# Fitting a nanobody to a DUF2442 domain

How does a binder hold on to a surface that mixes greasy side chains, exposed backbone and scattered charges? Hydrocarbon needs covering, while polar groups that lose their water need new partners. That is the problem at this site on a DUF2442 domain-containing protein from Alphaproteobacteria.

Target: MHPDVITVDVLEGYALLLTFANGEKRIFSVEPYLDRGIFRELRDPAYFRSVRAISGFVSWPHEQDFSPDTLYLKSVPATLPKALP

Starting nanobody: QVQLQESGGGLVQSGGSLRLSCAASRNIVFFYERGWYRQAPGNQRELVASIAYDGDTNYVDSVKGRFTISRDIAENTVYLQMNSLNPEDTAVYYCKGLRLLIASLKDYWGKGTQVTVSS

Predicted starting complex, target first:
């Protein structure tokens, strides 16, 4: 079980800055999902910004959501190690 | 799909200035980091300056105080202001974008723009 999402902040380019219950900050890209079913609605910038952290999930008003496990496993650390090229 | 295009290179006399621009083909693409690299003949491509999504910058020592990286988030464009140029700055300058994909990061490179500094 991965930690719950506590806060979500919108970044430019359909990315989300996530704070997890364990204190980790990670960046998740929504862009790869924008042509899939109900996620197409997220292309509207105003609607995209309506995202909220709810019960550990990230969710939009029309029931587009991502589980904390997905958000953790499919994201990258907000601050990468300096040893990366 | 995602393409980077440099502009602003050219020939300039020692002590002069140039401003490089690098635009992404799509304004809505998130880059974890943008940067400028350069390659002189016979050398490896090397970092000049970078800027992360949060605004944190990094410069190679030889350009500190002379070069400034900046960006326009809305236009998804990054700039390199180059002042007090000297012949050692002569190189092809490449922009780089580190794009976030699903759980991974991918490098995108421009085609390069020539900067030539005459003595």
């Amino acid at each position: 079980m991965h930690p719950d999402v506590i806060t979500v902040d919108v970044l430019e380019g359909y990315a989300l800055l996530l704070t997890f219950a364990n204190g980790e900050k990670r960046i998740f890209s929504v862009e790869p999902y924008l042509d899939r079913g109900i996620f197409r609605e997220l292309r509207d910038p105003a609607y995209f910004r309506s995202v909220r952290a709810i019960s550990g999930f990230v969710s939009w008003p029309h029931e587009q959501d991502f589980s904390p496990d997905t958000l953790y496993l499919k994201s990258v650390p907000a601050t990468l190690p300096k040893a990366l090229p | 799909q995602v393409q980077l295009q440099e502009s602003g290179g050219g020939l300039v006399q020692s002590g002069g200035s140039l401003r490089l621009s690098c635009a992404a083909s799509r304004n809505i693409v998130f880059f974890y980091e943008r940067g400028w690299y350069r390659q002189a003949p016979g050398n490896q491509r090397e970092l000049v300056a970078s800027i992360a999504y949060d605004g944190d910058t990094n410069y190679v020592d030889s350009v500190k105080g002379r070069f400034t990286i900046s960006r326009d988030i809305a236009e998804n464009t990054v700039y390199l202001q180059m002042n007090s140029l000297n012949p050692e700055d002569t190189a092809v300058y490449y922009c780089k974008g580190l794009r976030l994909l699903i759980a991974s990061l991918k490098d995108y490179w421009g085609k390069g723009t020539q900067v030539t500094v005459s003595s």

All structures and outcomes here come from computation, and none from experiment. Residues are numbered sequentially along each chain, without an antibody numbering scheme. Each trial is compared with the parent, the best design up to that point.

## The strands around the target's Ile27

What happens with tryptophan in place of the binder's Phe30 and phenylalanine in place of Leu100? In CDR1, Phe30 lies against the target's Leu11, Gly13, Ala15 and Ile27, while Leu100 in CDR3 meets the target's Ile27, Ser29 and Val76. Predicted affinity falls sharply, and the complex cannot be modelled reliably. Both replacements are larger, so crowding is plausible at either position.

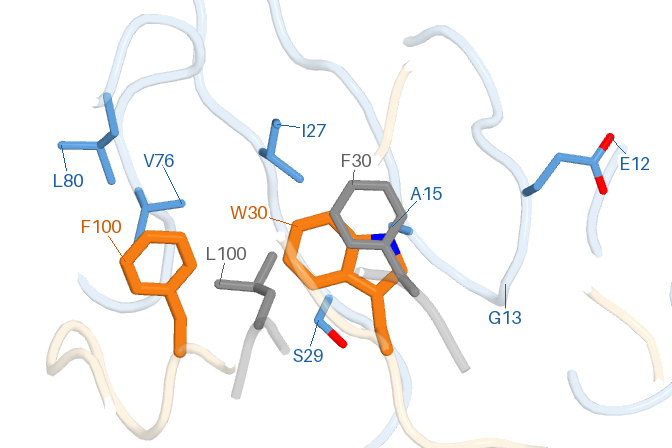
Tryptophan at 30 and phenylalanine at 100 near the target's Ala15, Ile27 and Val76, with old side chains gray, new ones orange and target residues blue. In every panel, a dashed line is a polar contact in that particular model; the description keeps to bonds found in a majority of the models.

What about tryptophan in place of the binder's Tyr53, asparagine in place of Ala103 and valine in place of Leu105? Tyr53, in CDR2, touches the target's Leu11 and Ile27 and hydrogen-bonds to its Ala78 backbone. In CDR3, Ala103 forms a backbone-to-backbone hydrogen bond with the target's Lys74, and Leu105 touches the target's Leu80. Predicted binding is reduced. Trp53 also reaches the target's Leu17, but Asn103 loses the backbone bond and Val105 has no lasting contact, which may outweigh that gain.

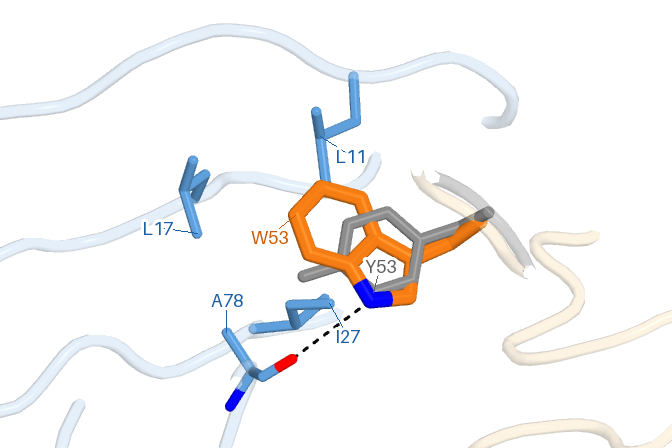
Tryptophan at 53 with the target's Leu11, Leu17, Ile27 and Ala78.

And tryptophan in place of the binder's Tyr53 alone, at the same spot beside the target's Leu11, Ile27 and Ala78? The modelled interaction gets stronger, and this becomes the parent. The indole keeps the Ala78 bond and extends to the target's Leu17, while the binder's Tyr32 gains contact with the target's Val76 and bonds to its Pro77 and Thr79 backbone. A broader ring that still donates a hydrogen bond seems to suit this patch. The previous loss therefore probably came from CDR3.

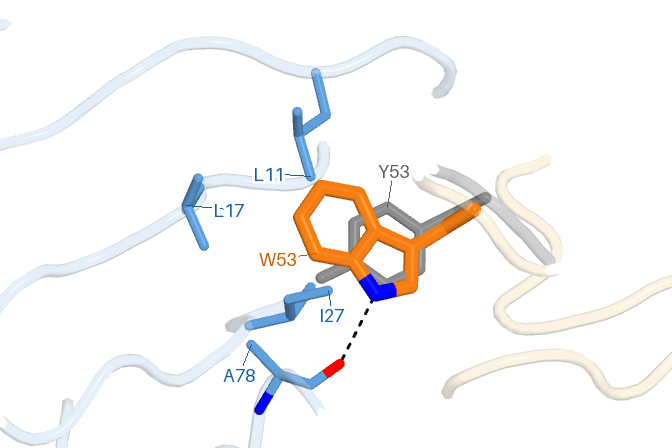
Tryptophan at 53 as a single mutation, beside the target's Leu11, Leu17, Ile27 and Ala78.

How does the binder fare with arginine in place of Phe30 and valine in place of Trp53? Both rings cover the target's Leu11 and Ile27. Predicted binding is greatly reduced, and no dependable arrangement emerges. Adding charge to a nonpolar patch and shrinking its cover could each be responsible.

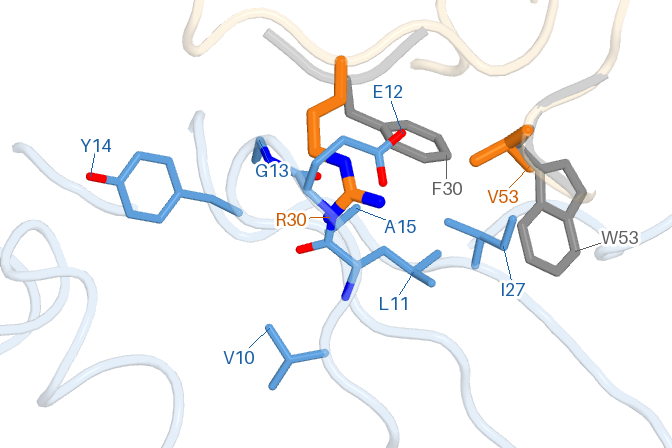
Arginine at 30 and valine at 53, laid onto the parent's pose near the target's Leu11, Ala15 and Ile27.

What follows from leucine in place of the binder's Phe30 and tryptophan in place of Tyr32? Phe30 covers the patch around the target's Ala15. Tyr32, also in CDR1, touches the target's Ile27, Val76, Ala78 and Leu80 and bonds to the backbone from Pro77 to Leu80. Predicted affinity falls steeply, leaving the placement uncertain. Both replacements are hydrophobic, so shape or lost hydrogen bonding may be the trouble.

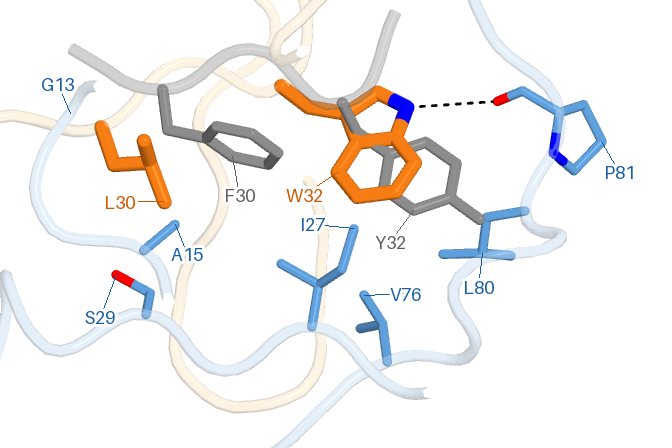
Leucine at 30 and tryptophan at 32 near the target's Ala15, Ile27, Val76 and Leu80.

## CDR3 and the target's helices

What does phenylalanine in place of the binder's Leu100 do by itself? The leucine sits among the target's Ile27, Phe28, Ser29 and Val76. The modelled interaction gets much weaker. The ring keeps those neighbours and adds the target's Ser75, but the binder's Ile102 and Ala103 lose, respectively, their contact and backbone bond with the target's Lys74. Extra bulk apparently displaces the rest of the loop.

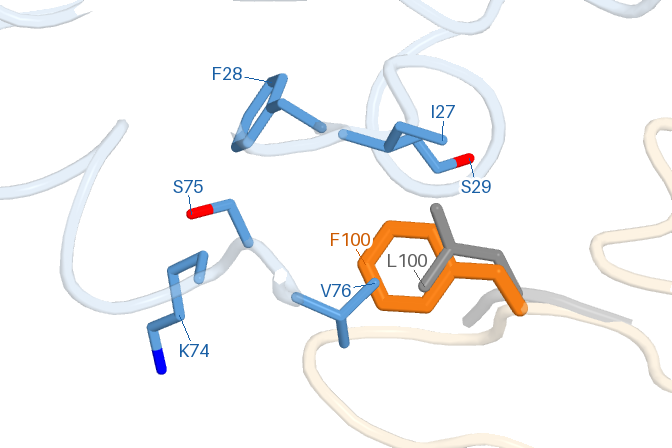
Phenylalanine at 100 among the target's Ile27, Phe28, Ser29, Lys74 and Val76.

What comes of phenylalanine in place of the binder's Ile102, glycine in place of Ala103 and proline in place of Asp107? Ile102 touches the target's Pro32 and Lys74, Ala103 bonds to that lysine's backbone, and Asp107 has no regular partner on the target. Predicted affinity rises, and all three mutations are kept. Phe102 lies against the target's Pro32, Tyr33 and Arg36, and Gly103 preserves the backbone bond. The binder's Leu101 now meets the target's Pro32, and the Leu100 backbone bonds to the target's Ser29, though Tyr32 loses its bond to the target's Thr79. The loop may be better seated, but no single mutation can be credited.

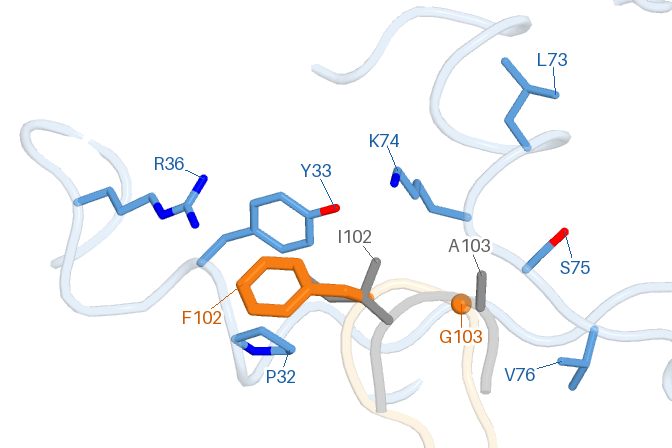
Phenylalanine at 102 and glycine at 103 by the target's Pro32, Tyr33, Arg36 and Lys74.

## The nonpolar centre and its rim

What is the effect of tryptophan in place of the binder's Tyr32 alone? The tyrosine spans the target's Ile27, Val76, Ala78 and Leu80, bonding to nearby backbone. Predicted binding is reduced. Trp32 makes none of those bonds, the nanobody shifts, and Trp53 loses its hold on the target's Leu17 and Ala78 backbone. Despite new contacts elsewhere in CDR1, the indole seems too large to leave its neighbours seated.

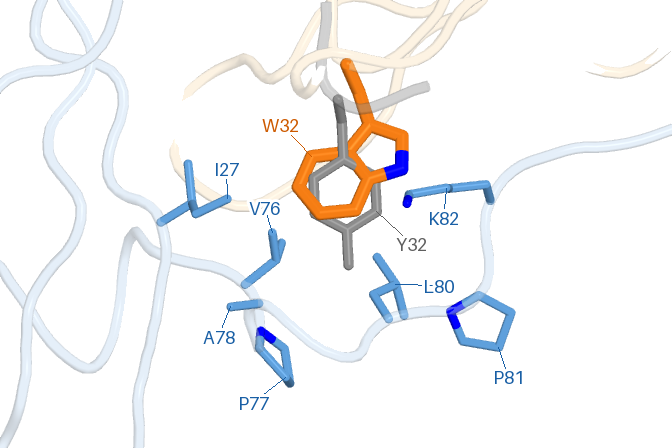
Tryptophan at 32 near the target's Ile27, Val76, Ala78 and Leu80.

And leucine in place of the binder's Phe30 alone? The ring touches the target's Leu11, Glu12, Gly13, Ala15 and Ile27. Predicted affinity falls. Leucine retains only Ala15, suggesting that this patch needs a broad, flat face as well as greasiness.

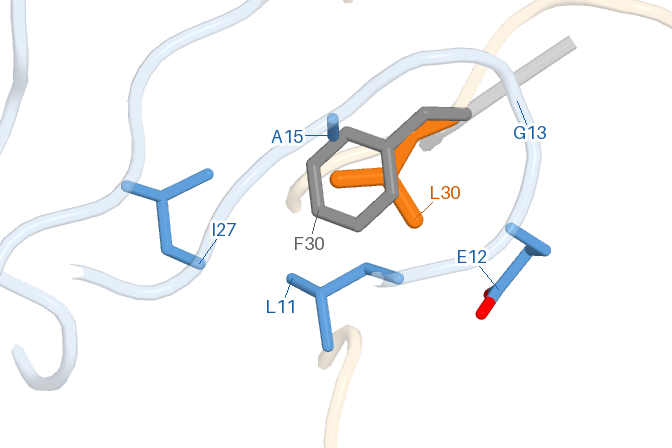
Leucine at 30 with the target's Leu11, Glu12, Gly13, Ala15 and Ile27.

What happens with glycine in place of the binder's Leu100 and phenylalanine in place of Leu101? Leu100 fills the space between the target's Ile27 and Val76, and Leu101 rests on the target's Pro32. The modelled interaction weakens greatly. Gly100 only grazes the target's Ser29, while Phe101 stays on Pro32. The vacated space is the likelier cause, though neither mutation is isolated.

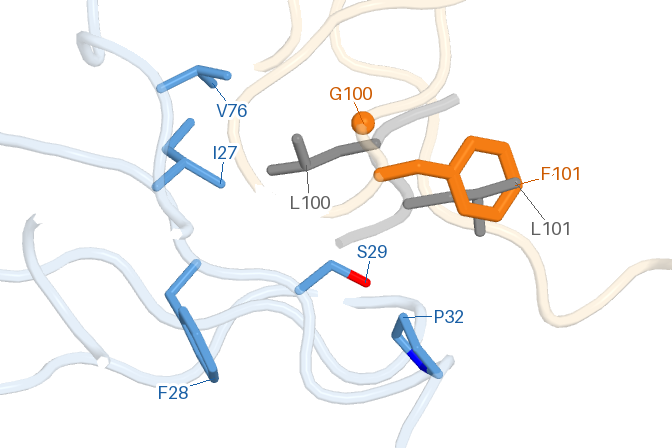
Glycine at 100 and phenylalanine at 101 near the target's Ile27, Ser29, Pro32 and Val76.

How does isoleucine in place of the binder's Trp53 compare? The indole covers the target's Leu11, Leu17, Ile27 and Ala78 and bonds to the Ala78 backbone. Predicted binding drops markedly. Isoleucine reaches only Leu11 and its side chain cannot hydrogen-bond. The binder's Phe30 and Tyr32 lose contacts too, so the large ring may support its neighbours.

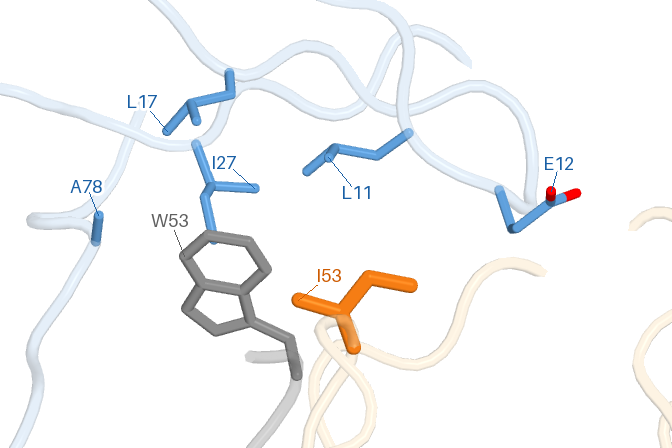
Isoleucine at 53 with the target's Leu11, Leu17, Ile27 and Ala78.

What about asparagine in place of the binder's Ile28 and isoleucine in place of Lys106? Ile28, in CDR1, touches the target's Tyr14, while Lys106, in CDR3, has no consistent target contact. Predicted binding is improved, and both mutations pass into the parent. Asn28 still touches Tyr14 and Ile106 finds no steady partner, so the contacts leave the gain unexplained.

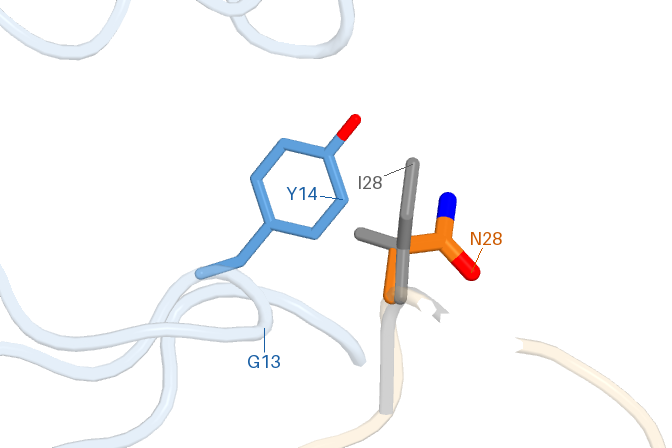
Asparagine at 28 beside the target's Gly13 and Tyr14.

## Across the three binding loops

What results from leucine in place of the binder's Trp53, tryptophan in place of Phe102 and valine in place of Gly103? Trp53 bridges the target's strands and Ala78, Phe102 lies by the target's Pro32, Tyr33 and Arg36, and Gly103 bonds to its Lys74 backbone. Predicted affinity falls a long way. Trp102 keeps the same partners, but Leu53 retains only the target's Ile27, and Val103 touches Lys74 without the bond. Those two losses are the likely causes.

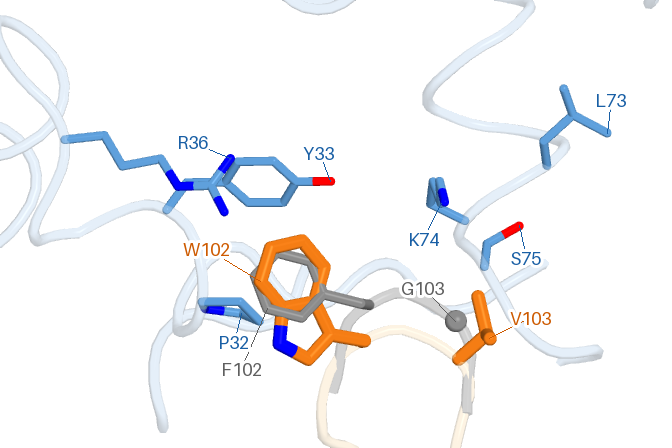
Tryptophan at 102 and valine at 103 near the target's Pro32, Tyr33, Arg36 and Lys74.

What of serine in place of the binder's Phe30, leucine in place of Phe102 and valine in place of Leu105? The old residues cover, respectively, the target's Ala15 patch, its Pro32, Tyr33 and Arg36, and now its Val76. The modelled interaction gets far weaker. Ser30 hydrogen-bonds to the target's Gly13 backbone and Ser29, Leu102 misses Arg36, and Val105 adds the target's Leu84. The new polar bonds probably cannot repay the lost nonpolar cover.

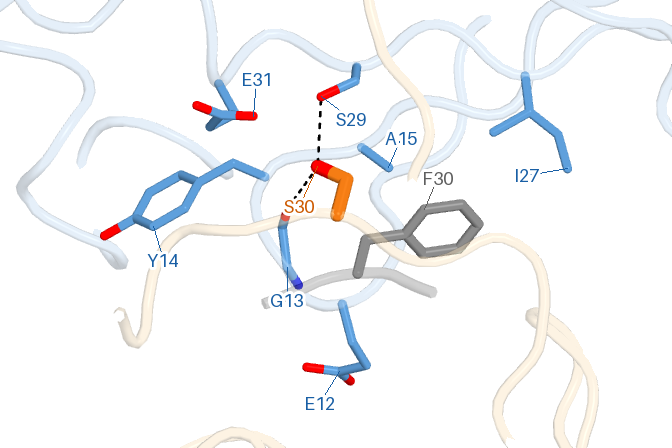
Serine at 30 near the target's Gly13, Ala15, Ile27 and Ser29.

What does lysine in place of the binder's Asp54 do? This CDR2 aspartate has no persistent contact with the target. Predicted binding is sharply reduced. Lysine has none either, and the binder's Leu105 slips off the target's Val76. That hardly explains so large a change; reversing the charge might disturb the loop carrying Trp53.

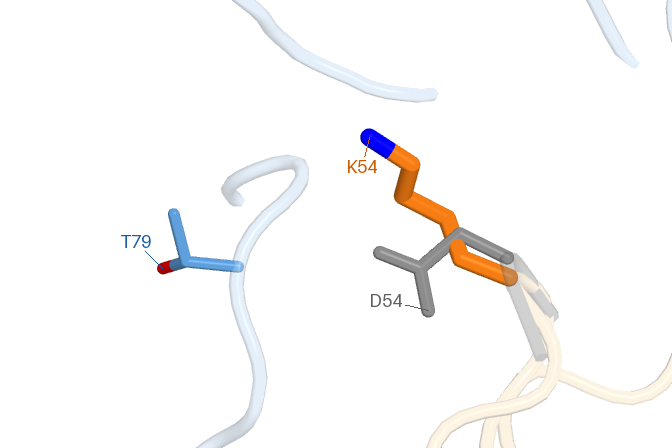
Lysine at 54 with the target's Thr79.

What happens with glycine in place of the binder's Leu100, leucine in place of Gly103 and serine in place of Leu105? Both leucines touch the target's Val76, and Gly103 bonds to its Lys74 backbone. Predicted affinity falls heavily, with no trustworthy model of the complex. Stripping nonpolar side chains while enlarging position 103 may unseat CDR3.

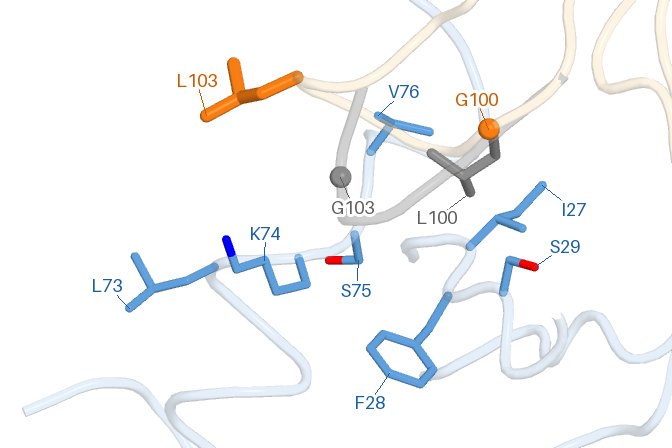
Glycine at 100 and leucine at 103, laid onto the parent's pose near the target's Ile27, Lys74 and Val76.

And leucine in place of the binder's Phe102 alone? The ring meets the target's Pro32, Tyr33 and Arg36. Predicted binding is essentially unchanged, and the parent stays. Leucine keeps Pro32 and Tyr33, so the Arg36 contact looks dispensable, as does the bond from the binder's Leu100 to the target's Ser29, which also disappears.

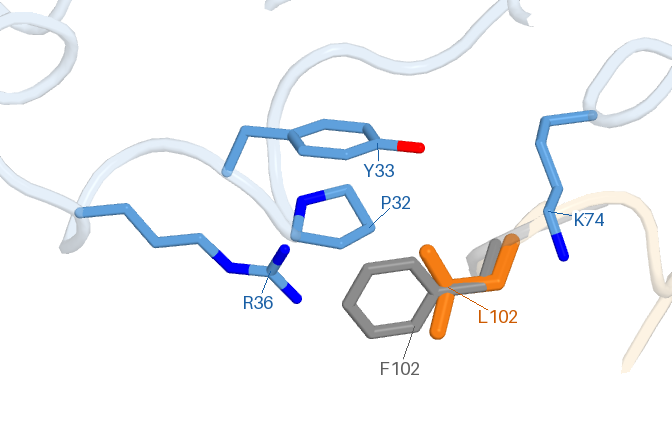
Leucine at 102 by the target's Pro32, Tyr33, Arg36 and Lys74.

What follows from aspartate in place of the binder's Asn28 and phenylalanine in place of Tyr32? Asn28 touches the target's Tyr14, while Tyr32 meets the target's Ile27 and Val76 and bonds to its Pro77 backbone. The modelled interaction is about as strong as before, and neither mutation is kept. Asp28 only brushes the target's Gly13 and Tyr14. Phe32 gives up the bond but adds the target's Ala78 and Leu80, perhaps an even trade.

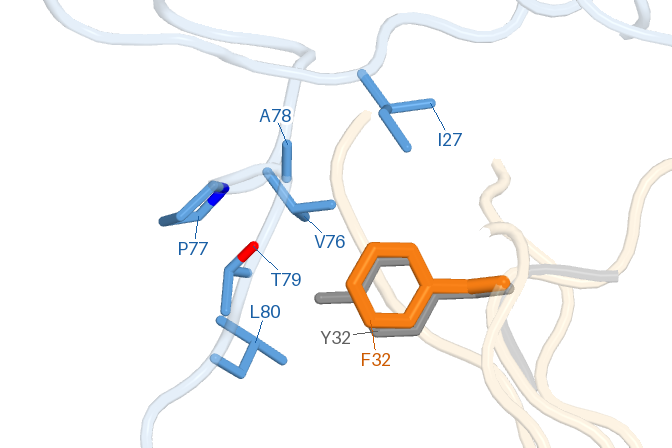
Phenylalanine at 32 with the target's Ile27, Val76, Pro77, Ala78 and Leu80.

## The whole interface

The best design carries Asn28, Trp53, Phe102, Gly103, Ile106 and Pro107. Its predicted binding is far stronger than the starting nanobody's, and its interface is modelled with confidence.

Final nanobody: QVQLQESGGGLVQSGGSLRLSCAASRNNVFFYERGWYRQAPGNQRELVASIAWDGDTNYVDSVKGRFTISRDIAENTVYLQMNSLNPEDTAVYYCKGLRLLFGSLIPYWGKGTQVTVSS

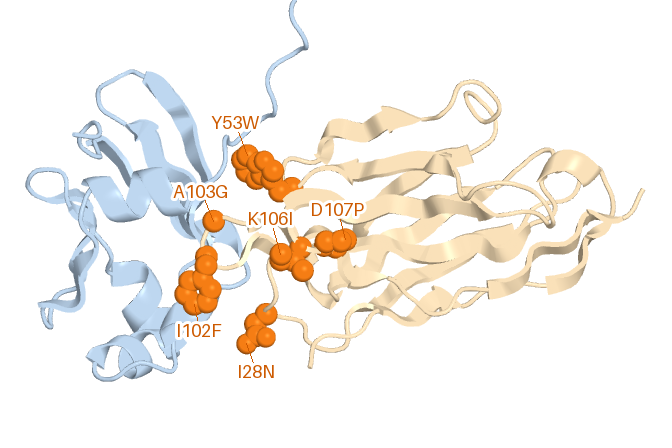
The final complex, with the target pale blue, the binder pale orange and side chains that differ from the start as orange spheres.

The predictions favor closely fitted nonpolar side chains around the target's Ile27. On the binder, that means phenylalanine at 30, tryptophan at 53 to reach the target's Leu17 and bond to its Ala78 backbone, leucine at 100, and tyrosine or perhaps phenylalanine at 32.

Toward the helices, they favor phenylalanine or leucine at binder position 102, against the target's Pro32 and Tyr33. A small residue at 103 appears to preserve the backbone bond to the target's Lys74. The binder's Arg26 and Arg99 form salt bridges with the target's Glu31 in both the starting and final designs, though no trial tests their worth.

The predictions argue against larger rings at binder positions 32 and 100, aliphatic replacements at 30 and 53, and lysine at 54, even though that position makes no steady contact with the target.